User: What surface does my minibinder cover on this PIN domain-containing protein from Hyphomicrobiales?

Target: MSDLIVDASVAVKWFVPEDESNEAERLFEKTVRLFAPTIILGEVANALWKVVRRGDMPREAGLEAVGELPGYFNLLFDTDTVLSAAFDMACDLDHPIYDCLYVESARRFDMPLLTADVRLIRKLAGTPYGGHVIPLAQWRP

Starting binder: LKEEAEVLVNELIKMGFDPREVLDVVFEVEEIFIAEGRDDFEEFLAEVMERLAKLKEEKDDDDDD

In silico complex, binder last:
């Protein structure tokens, strides 16, 4: 069993064809369990809303995706369980808190964060937090 | 049972239980209940709490590993 925290950069690829969508779909293999803080729901919905607004996705497809999203996770946990430590981390890294919520989730739950956000990966390189993160492109079962 | 398990996980973490241990126990008990066709939440909760208590005692006594 591979237990993974995923962030919105990965989850959006389930609904929007883009680079690494094939890699993101491999996360549905039965040997994988997927976890995230509940903030992921709002972040993915906002990303899909932008896609709909620019005309790249029908509104009805966006609604369907938002409705399906929670069921893709083995468990979603309350964002407030990691909020204080993530705030402290955001201050230490001088980095936006939304990414730090995912990094702290990985640390707190003792499982890796899978992300496609190259800026986050680069920011964490050389810090104690870098060991918690796996790039989606490099993930193997 | 899934929605109830999510609530339980969040409650236990807020109470100070170790998140990794909570997840492992909750998913293990969930598999058992699914295989046995059980869906009684009070029984589920009792099994989870018993296993968490057992893990705590094993960690206190486990100095051979």
């Amino acid at each position: 069993m591979s237990d993974l925290i995923v962030d919105a950069s990965v989850a959006v690829k389930w609904f929007v064809p883009e680079d690494e969508s094939n890699e993101a779909e491999r996360l549905f293999e039965k040997t994988v369990r997927l976890f995230a803080p509940t903030i992921i729901l709002g972040e993915v919905a906002n990303a899909l809303w932008k896609v709909v607004r620019r005309g790249d996705m029908p509104r009805e497809a966006g609604l369907e995706a938002v409705g399906e999203l929670p069921g893709y996770f083995n468990l979603l946990f309350d964002t407030d369980t990691v909020l204080s430590a993530a705030f402290d981390m955001a201050c230490d890294l001088d980095h936006p808190i939304y990414d730090c919520l995912y990094v702290e989730s990985a640390r707190r739950f003792d499982m890796p964060l899978l992300t496609a956000d190259v800026r986050l990966i680069r920011k964490l390189a050389g810090t104690p937090y870098g060991g918690h993160v796996i790039p989606l492109a490099q993930w193997r079962p | 049972l899934k929605e109830e398990a999510e609530v339980l996980v969040n409650e236990l973490i807020k109470m100070g239980f170790d998140p990794r241990e909570v997840l492992d126990v909750v998913f293990e008990v969930e598999e058992i209940f699914i295989a046995e066709g059980r869906d009684d939440f009070e029984e589920f909760l009792a099994e989870v709490m018993e296993r968490l208590a057992k893990l705590k005692e094993e960690k206190d006594d486990d100095d051979d590993d």

Reply: Its first two helices cover a hydrophobic patch formed by target F35, L75, F77 and F109, bordered by acidic D3, D78 and D80. All structures and outcomes here are computed, not measured.

User: How does the first trial, E6I+N10R+P19F+F27Y, fare?

Reply: It is predicted to be very harmful, so the start remains the incumbent. Binder E6 and N10 originally hydrogen-bond to the target backbone at L76 and D78, while F27 lies against target R33, F35, N74 and L75. Isoleucine's side chain cannot hydrogen-bond, and tyrosine may bury a hydroxyl, but the variant has no reliable placement to check.

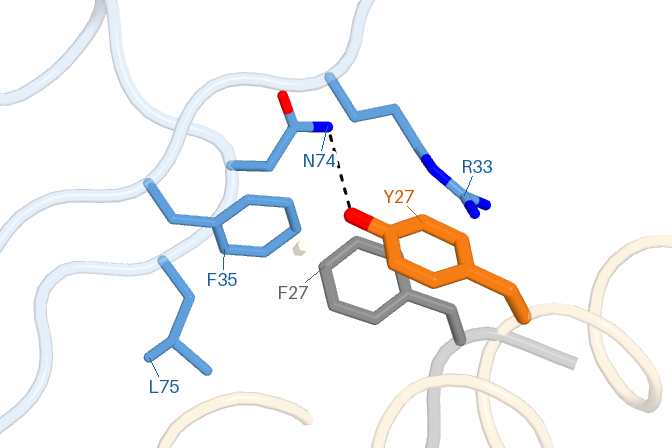
F27Y beside target R33, F35, N74 and L75, with the old side chain gray, the new orange and target residues blue. Here and below, any dashes link polar atoms that lie close in one sampled model; the text counts only contacts that most of the models share.

User: What about K2N+E6T+N10Q+R20L?

Reply: Predicted affinity is far lower, and the binding geometry is uncertain. Binder K2, E6 and N10 all bond to the target backbone, which may demand particular side-chain lengths. Leucine also cannot keep R20's salt bridge to target D3.

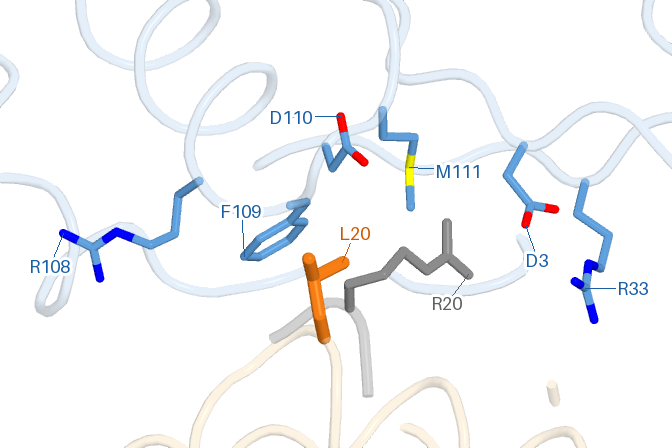
R20L near target D3, R33, F109 and D110.

User: And P19H+D60E?

Reply: This pair is predicted to be helpful and becomes the incumbent. Like proline, H19 in the binder's second helix rests against target R108 and F109, but its polar ring adds a hydrogen bond to T81. That plausibly explains the gain, since position 60 makes no lasting contact, though neither mutation is tested alone. Binder K2 meanwhile loses its bond to target F73.

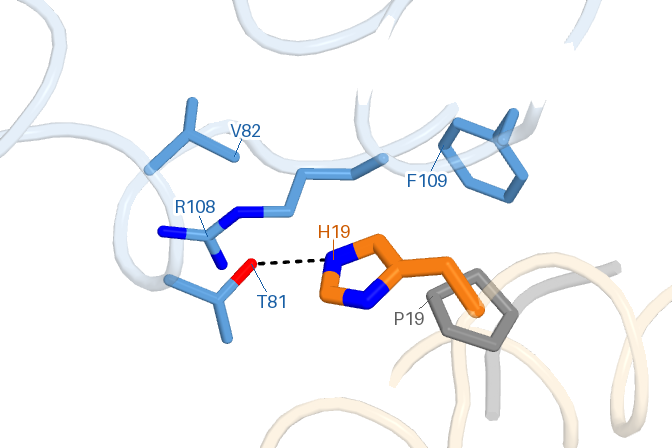
P19H with target T81, R108 and F109.

User: What does N10M+H19V+R20W+F27T do?

Reply: It is predicted to destabilize the complex severely, leaving no dependable arrangement. Hydrophobic side chains replace those bonding to target L76, D78, T81 and D3, while threonine offers target F35 less surface than phenylalanine. Any of these could contribute.

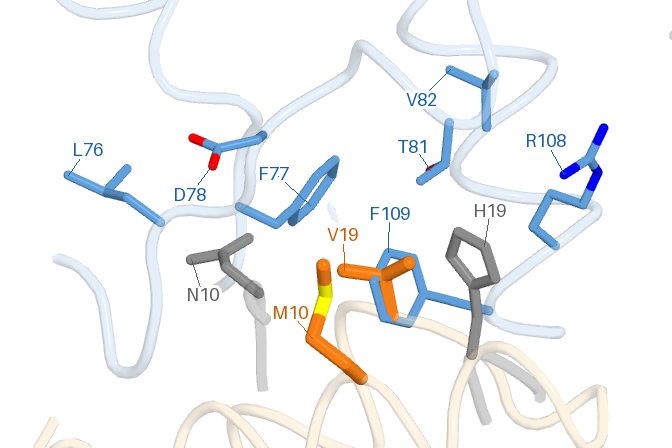
N10M+H19V overlaid on the earlier pose, near target D78, T81 and F109.

User: How about K2Y+E6Y?

Reply: Predicted affinity is lower. The binder sits differently, and neither tyrosine in its first helix keeps hold of the target. Previously K2 grazed target F73 and N74, and E6 bonded to the backbone of target L76; bulky rings may fit poorly along that strand.

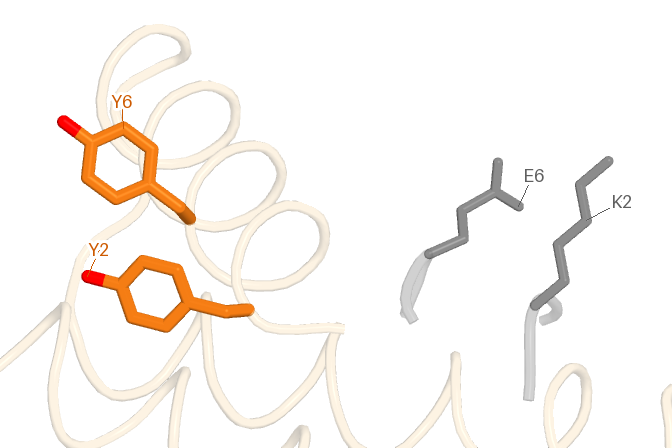
K2Y+E6Y, with the old binder overlaid on the new pose.

User: And I13A+K14R+F27L+D40S?

Reply: The set is predicted to be advantageous and is carried forward. Binder K14 pairs with target D78, whereas R14 bridges both D78 and D80 and touches T81, probably helped by its broad charged group. The smaller A13 only brushes target T81, L27 keeps just target F35, and loop position 40 stays out of contact. Elsewhere, binder K2 gains bonds to the backbone of target P70 and F73, and V9 reaches target F109. No single mutation can be credited.

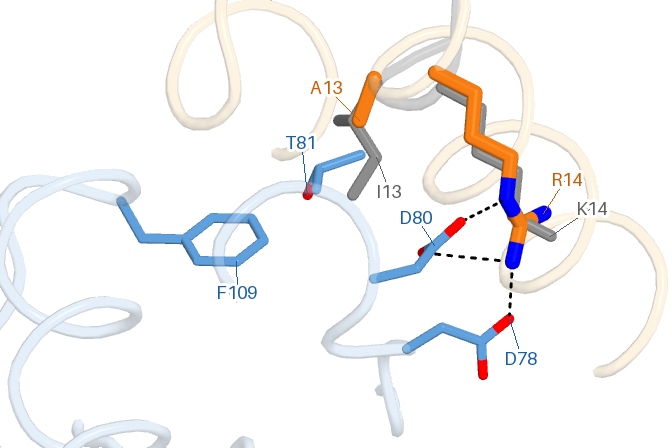
I13A+K14R with target D78, D80, T81 and F109.

User: What happens with E30K+L55V?

Reply: It is predicted to be harmful. Neither original residue steadily contacts the target, and afterwards binder K30 merely skims target N74. The contacts do not explain this result.

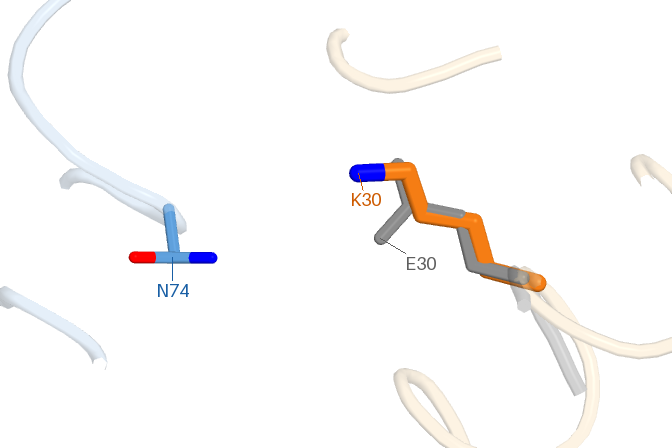
E30K beside target N74.

User: And V9I+N10V?

Reply: These mutations are predicted to be highly damaging, with no trustworthy placement. In the incumbent, V9 nestles against target L75 and F109, and N10 bonds to both backbone and side chain of target D78. Valine cannot supply those bonds, and isoleucine may crowd its neighbors.

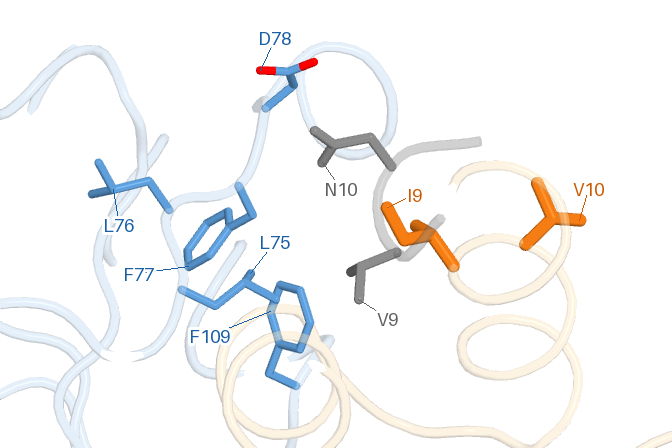
V9I+N10V overlaid on the earlier pose, near target L75, D78 and F109.

User: What of E6D+R20A+L23G+L27Y?

Reply: Predicted affinity is much lower, and the new contacts are unresolved. Glycine removes the binder side chain covering target F35, L75 and F109 and may loosen the helix. Alanine gives up the salt bridge to target D3, and aspartate may fall short of target L76.

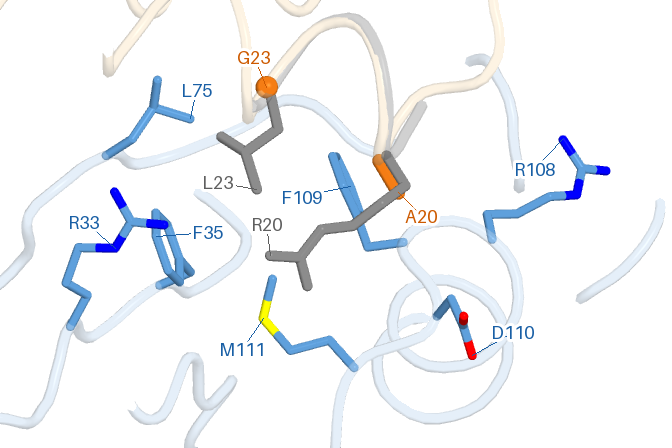
R20A+L23G overlaid on the earlier pose, near target F35, L75 and F109.

User: How does E6Q+A13V+H19A+L27F do?

Reply: It is predicted to destabilize the complex. Binder Q6 preserves the bond to target L76, and V13 and F27 touch more of the hydrophobic patch. However, A19 loses the bond to target T81, and bonds to target P70 and the D78 side chain disappear. The added packing apparently does not compensate.

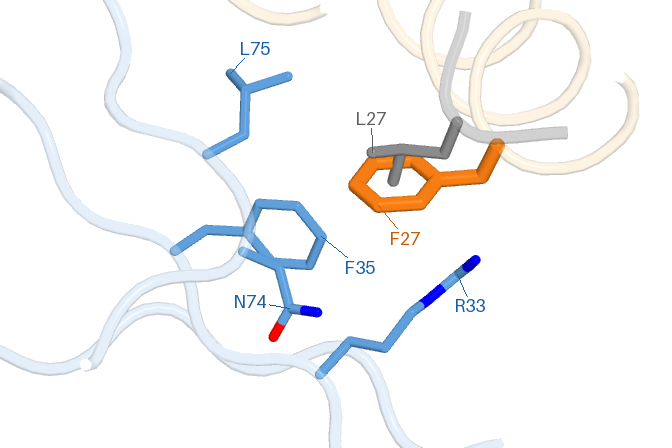
L27F with target R33, F35, N74 and L75.

User: And A13V+R20N+D24N+L27M?

Reply: This trial is predicted to be damaging. Binder N24 removes a negative charge near target D3, and M27 adds contact with target R33 and L75. Yet N20 trades the D3 salt bridge for a bond to the backbone of target F109, which may cost more than those changes return.

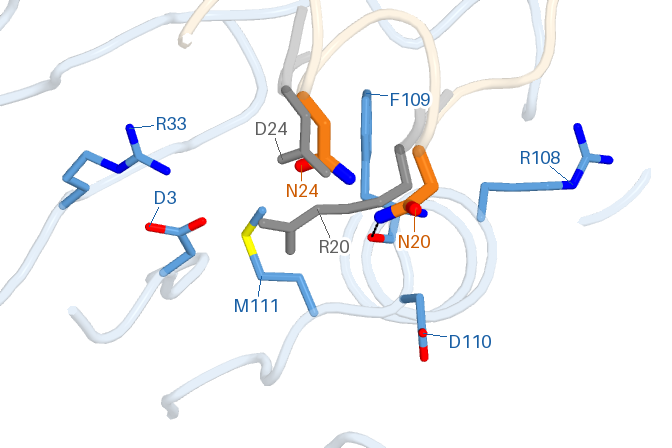
R20N+D24N near target D3, F109 and D110.

User: What about N10D+A13P+R20E+L23F?

Reply: Predicted affinity is far lower, with no clear docking position. The mutations put acids where binder N10 and R20 face target D78 and D3, inviting repulsion. Proline may also disrupt the first helix.

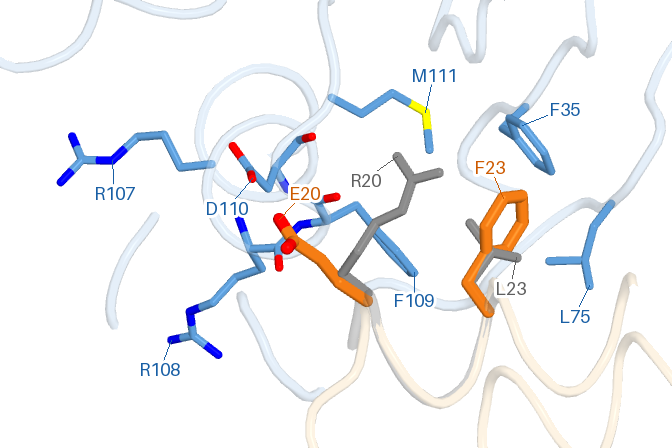
R20E+L23F overlaid on the earlier pose, near target F35, F109 and D110.

User: And V7E+L12F+F44M+D63A?

Reply: This combination is predicted to stabilize the complex and becomes the incumbent. None of these positions, in the binder's first and third helices, steadily touches the target before or after, and N10 loses contact with target F77. An effect on the binder's own fold is possible, but the contacts offer no explanation.

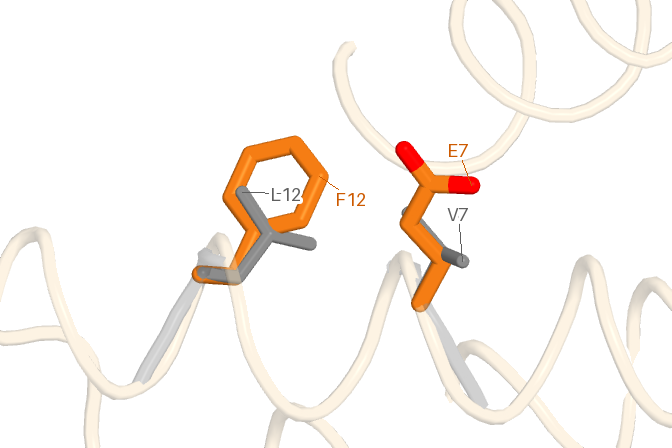
V7E+L12F on the binder.

User: What does N10Q+L27N give?

Reply: It is predicted to be very harmful, and the binder cannot be placed reliably. Glutamine's extra carbon may misalign the amide that bonds to target D78, while asparagine is a poor chemical substitute for leucine against target F35.

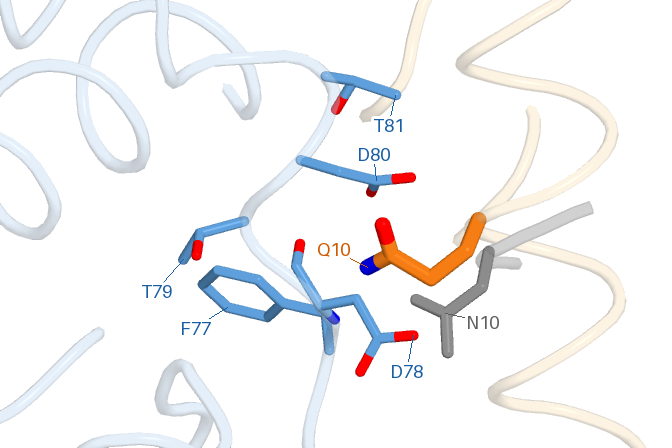
N10Q overlaid on the earlier pose, near target F77 and D78.

User: How about K2F+H19N+R20H+L23V?

Reply: Predicted affinity is much lower, without a credible bound geometry. Phenylalanine cannot reproduce binder K2's bonds to target P70 and F73. Histidine, shorter than arginine and mostly neutral, probably pairs poorly with target D3, and valine may underfill L23's place.

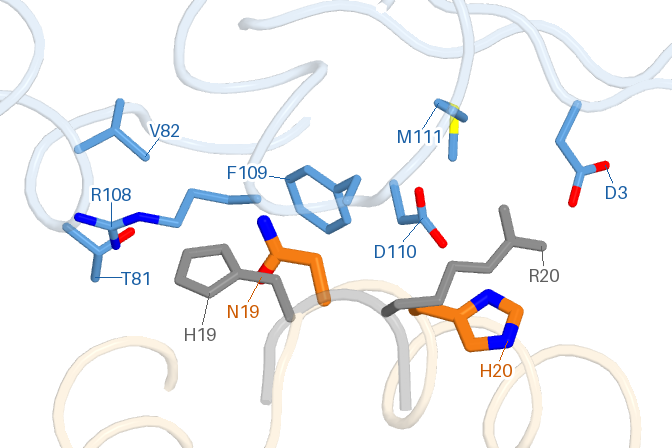
H19N+R20H overlaid on the earlier pose, near target D3, T81 and F109.

User: And K2M+R14E+H19F+R20E?

Reply: It is predicted to destabilize the complex greatly, leaving the interface uncertain. Both binder arginines become acids, likely repelled by target D78, D80 and D3. Positions 2 and 19 also lose their hydrogen-bonding groups.

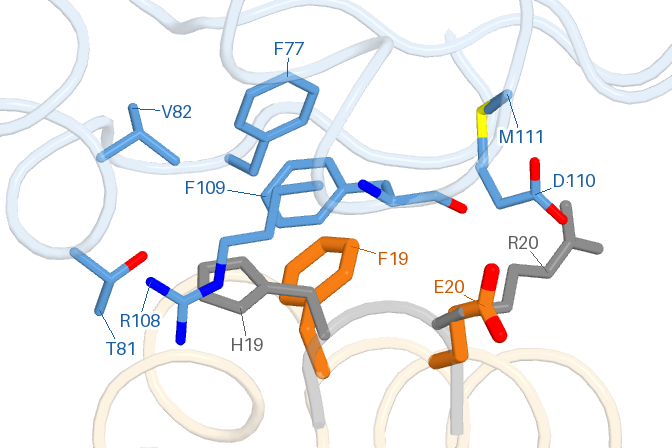
H19F+R20E near target T81, F109 and D110.

User: What about K2R+V9A+R14Y+L23D?

Reply: The set is predicted to be severely damaging, and no convincing placement emerges. Aspartate would bury a charge where binder L23 meets the hydrophobic patch, alanine offers less packing than V9, and tyrosine cannot form salt bridges with target D78 and D80.

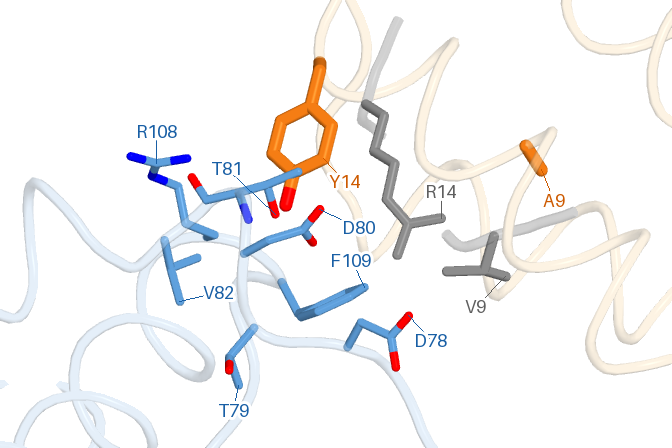
V9A+R14Y overlaid on the earlier pose, near target D78, D80 and F109.

User: Which design comes out best, and what does this target want?

Reply: The incumbent carrying P19H+D60E, I13A+K14R+F27L+D40S and V7E+L12F+F44M+D63A is best, with predicted affinity far higher than the start's.

Final binder: LKEEAEELVNEFARMGFDHREVLDVVLEVEEIFIAEGRDSFEEMLAEVMERLAKLKEEKEDDADD

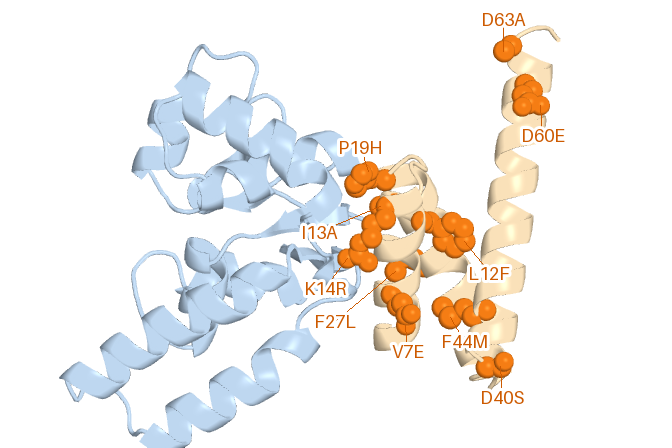
The final complex, with the target pale blue, the binder pale orange and side chains differing from the start as orange spheres.

The predictions favor a hydrophobic center of moderately sized side chains, with binder V9, L23 and L27 covering target F35, L75 and F109. Around it they favor hydrogen bonders of suitable reach: binder K2, E6 and N10 along the target backbone, and H19 at target T81. Arginines at binder positions 14 and 20 complement the target's acidic rim at D78, D80 and D3.

They disfavor acids at those arginine positions, nonpolar replacements for the hydrogen bonders, charge or glycine in the center, and proline within the first helix. Because the mutations come in groups, each single-position preference remains an inference.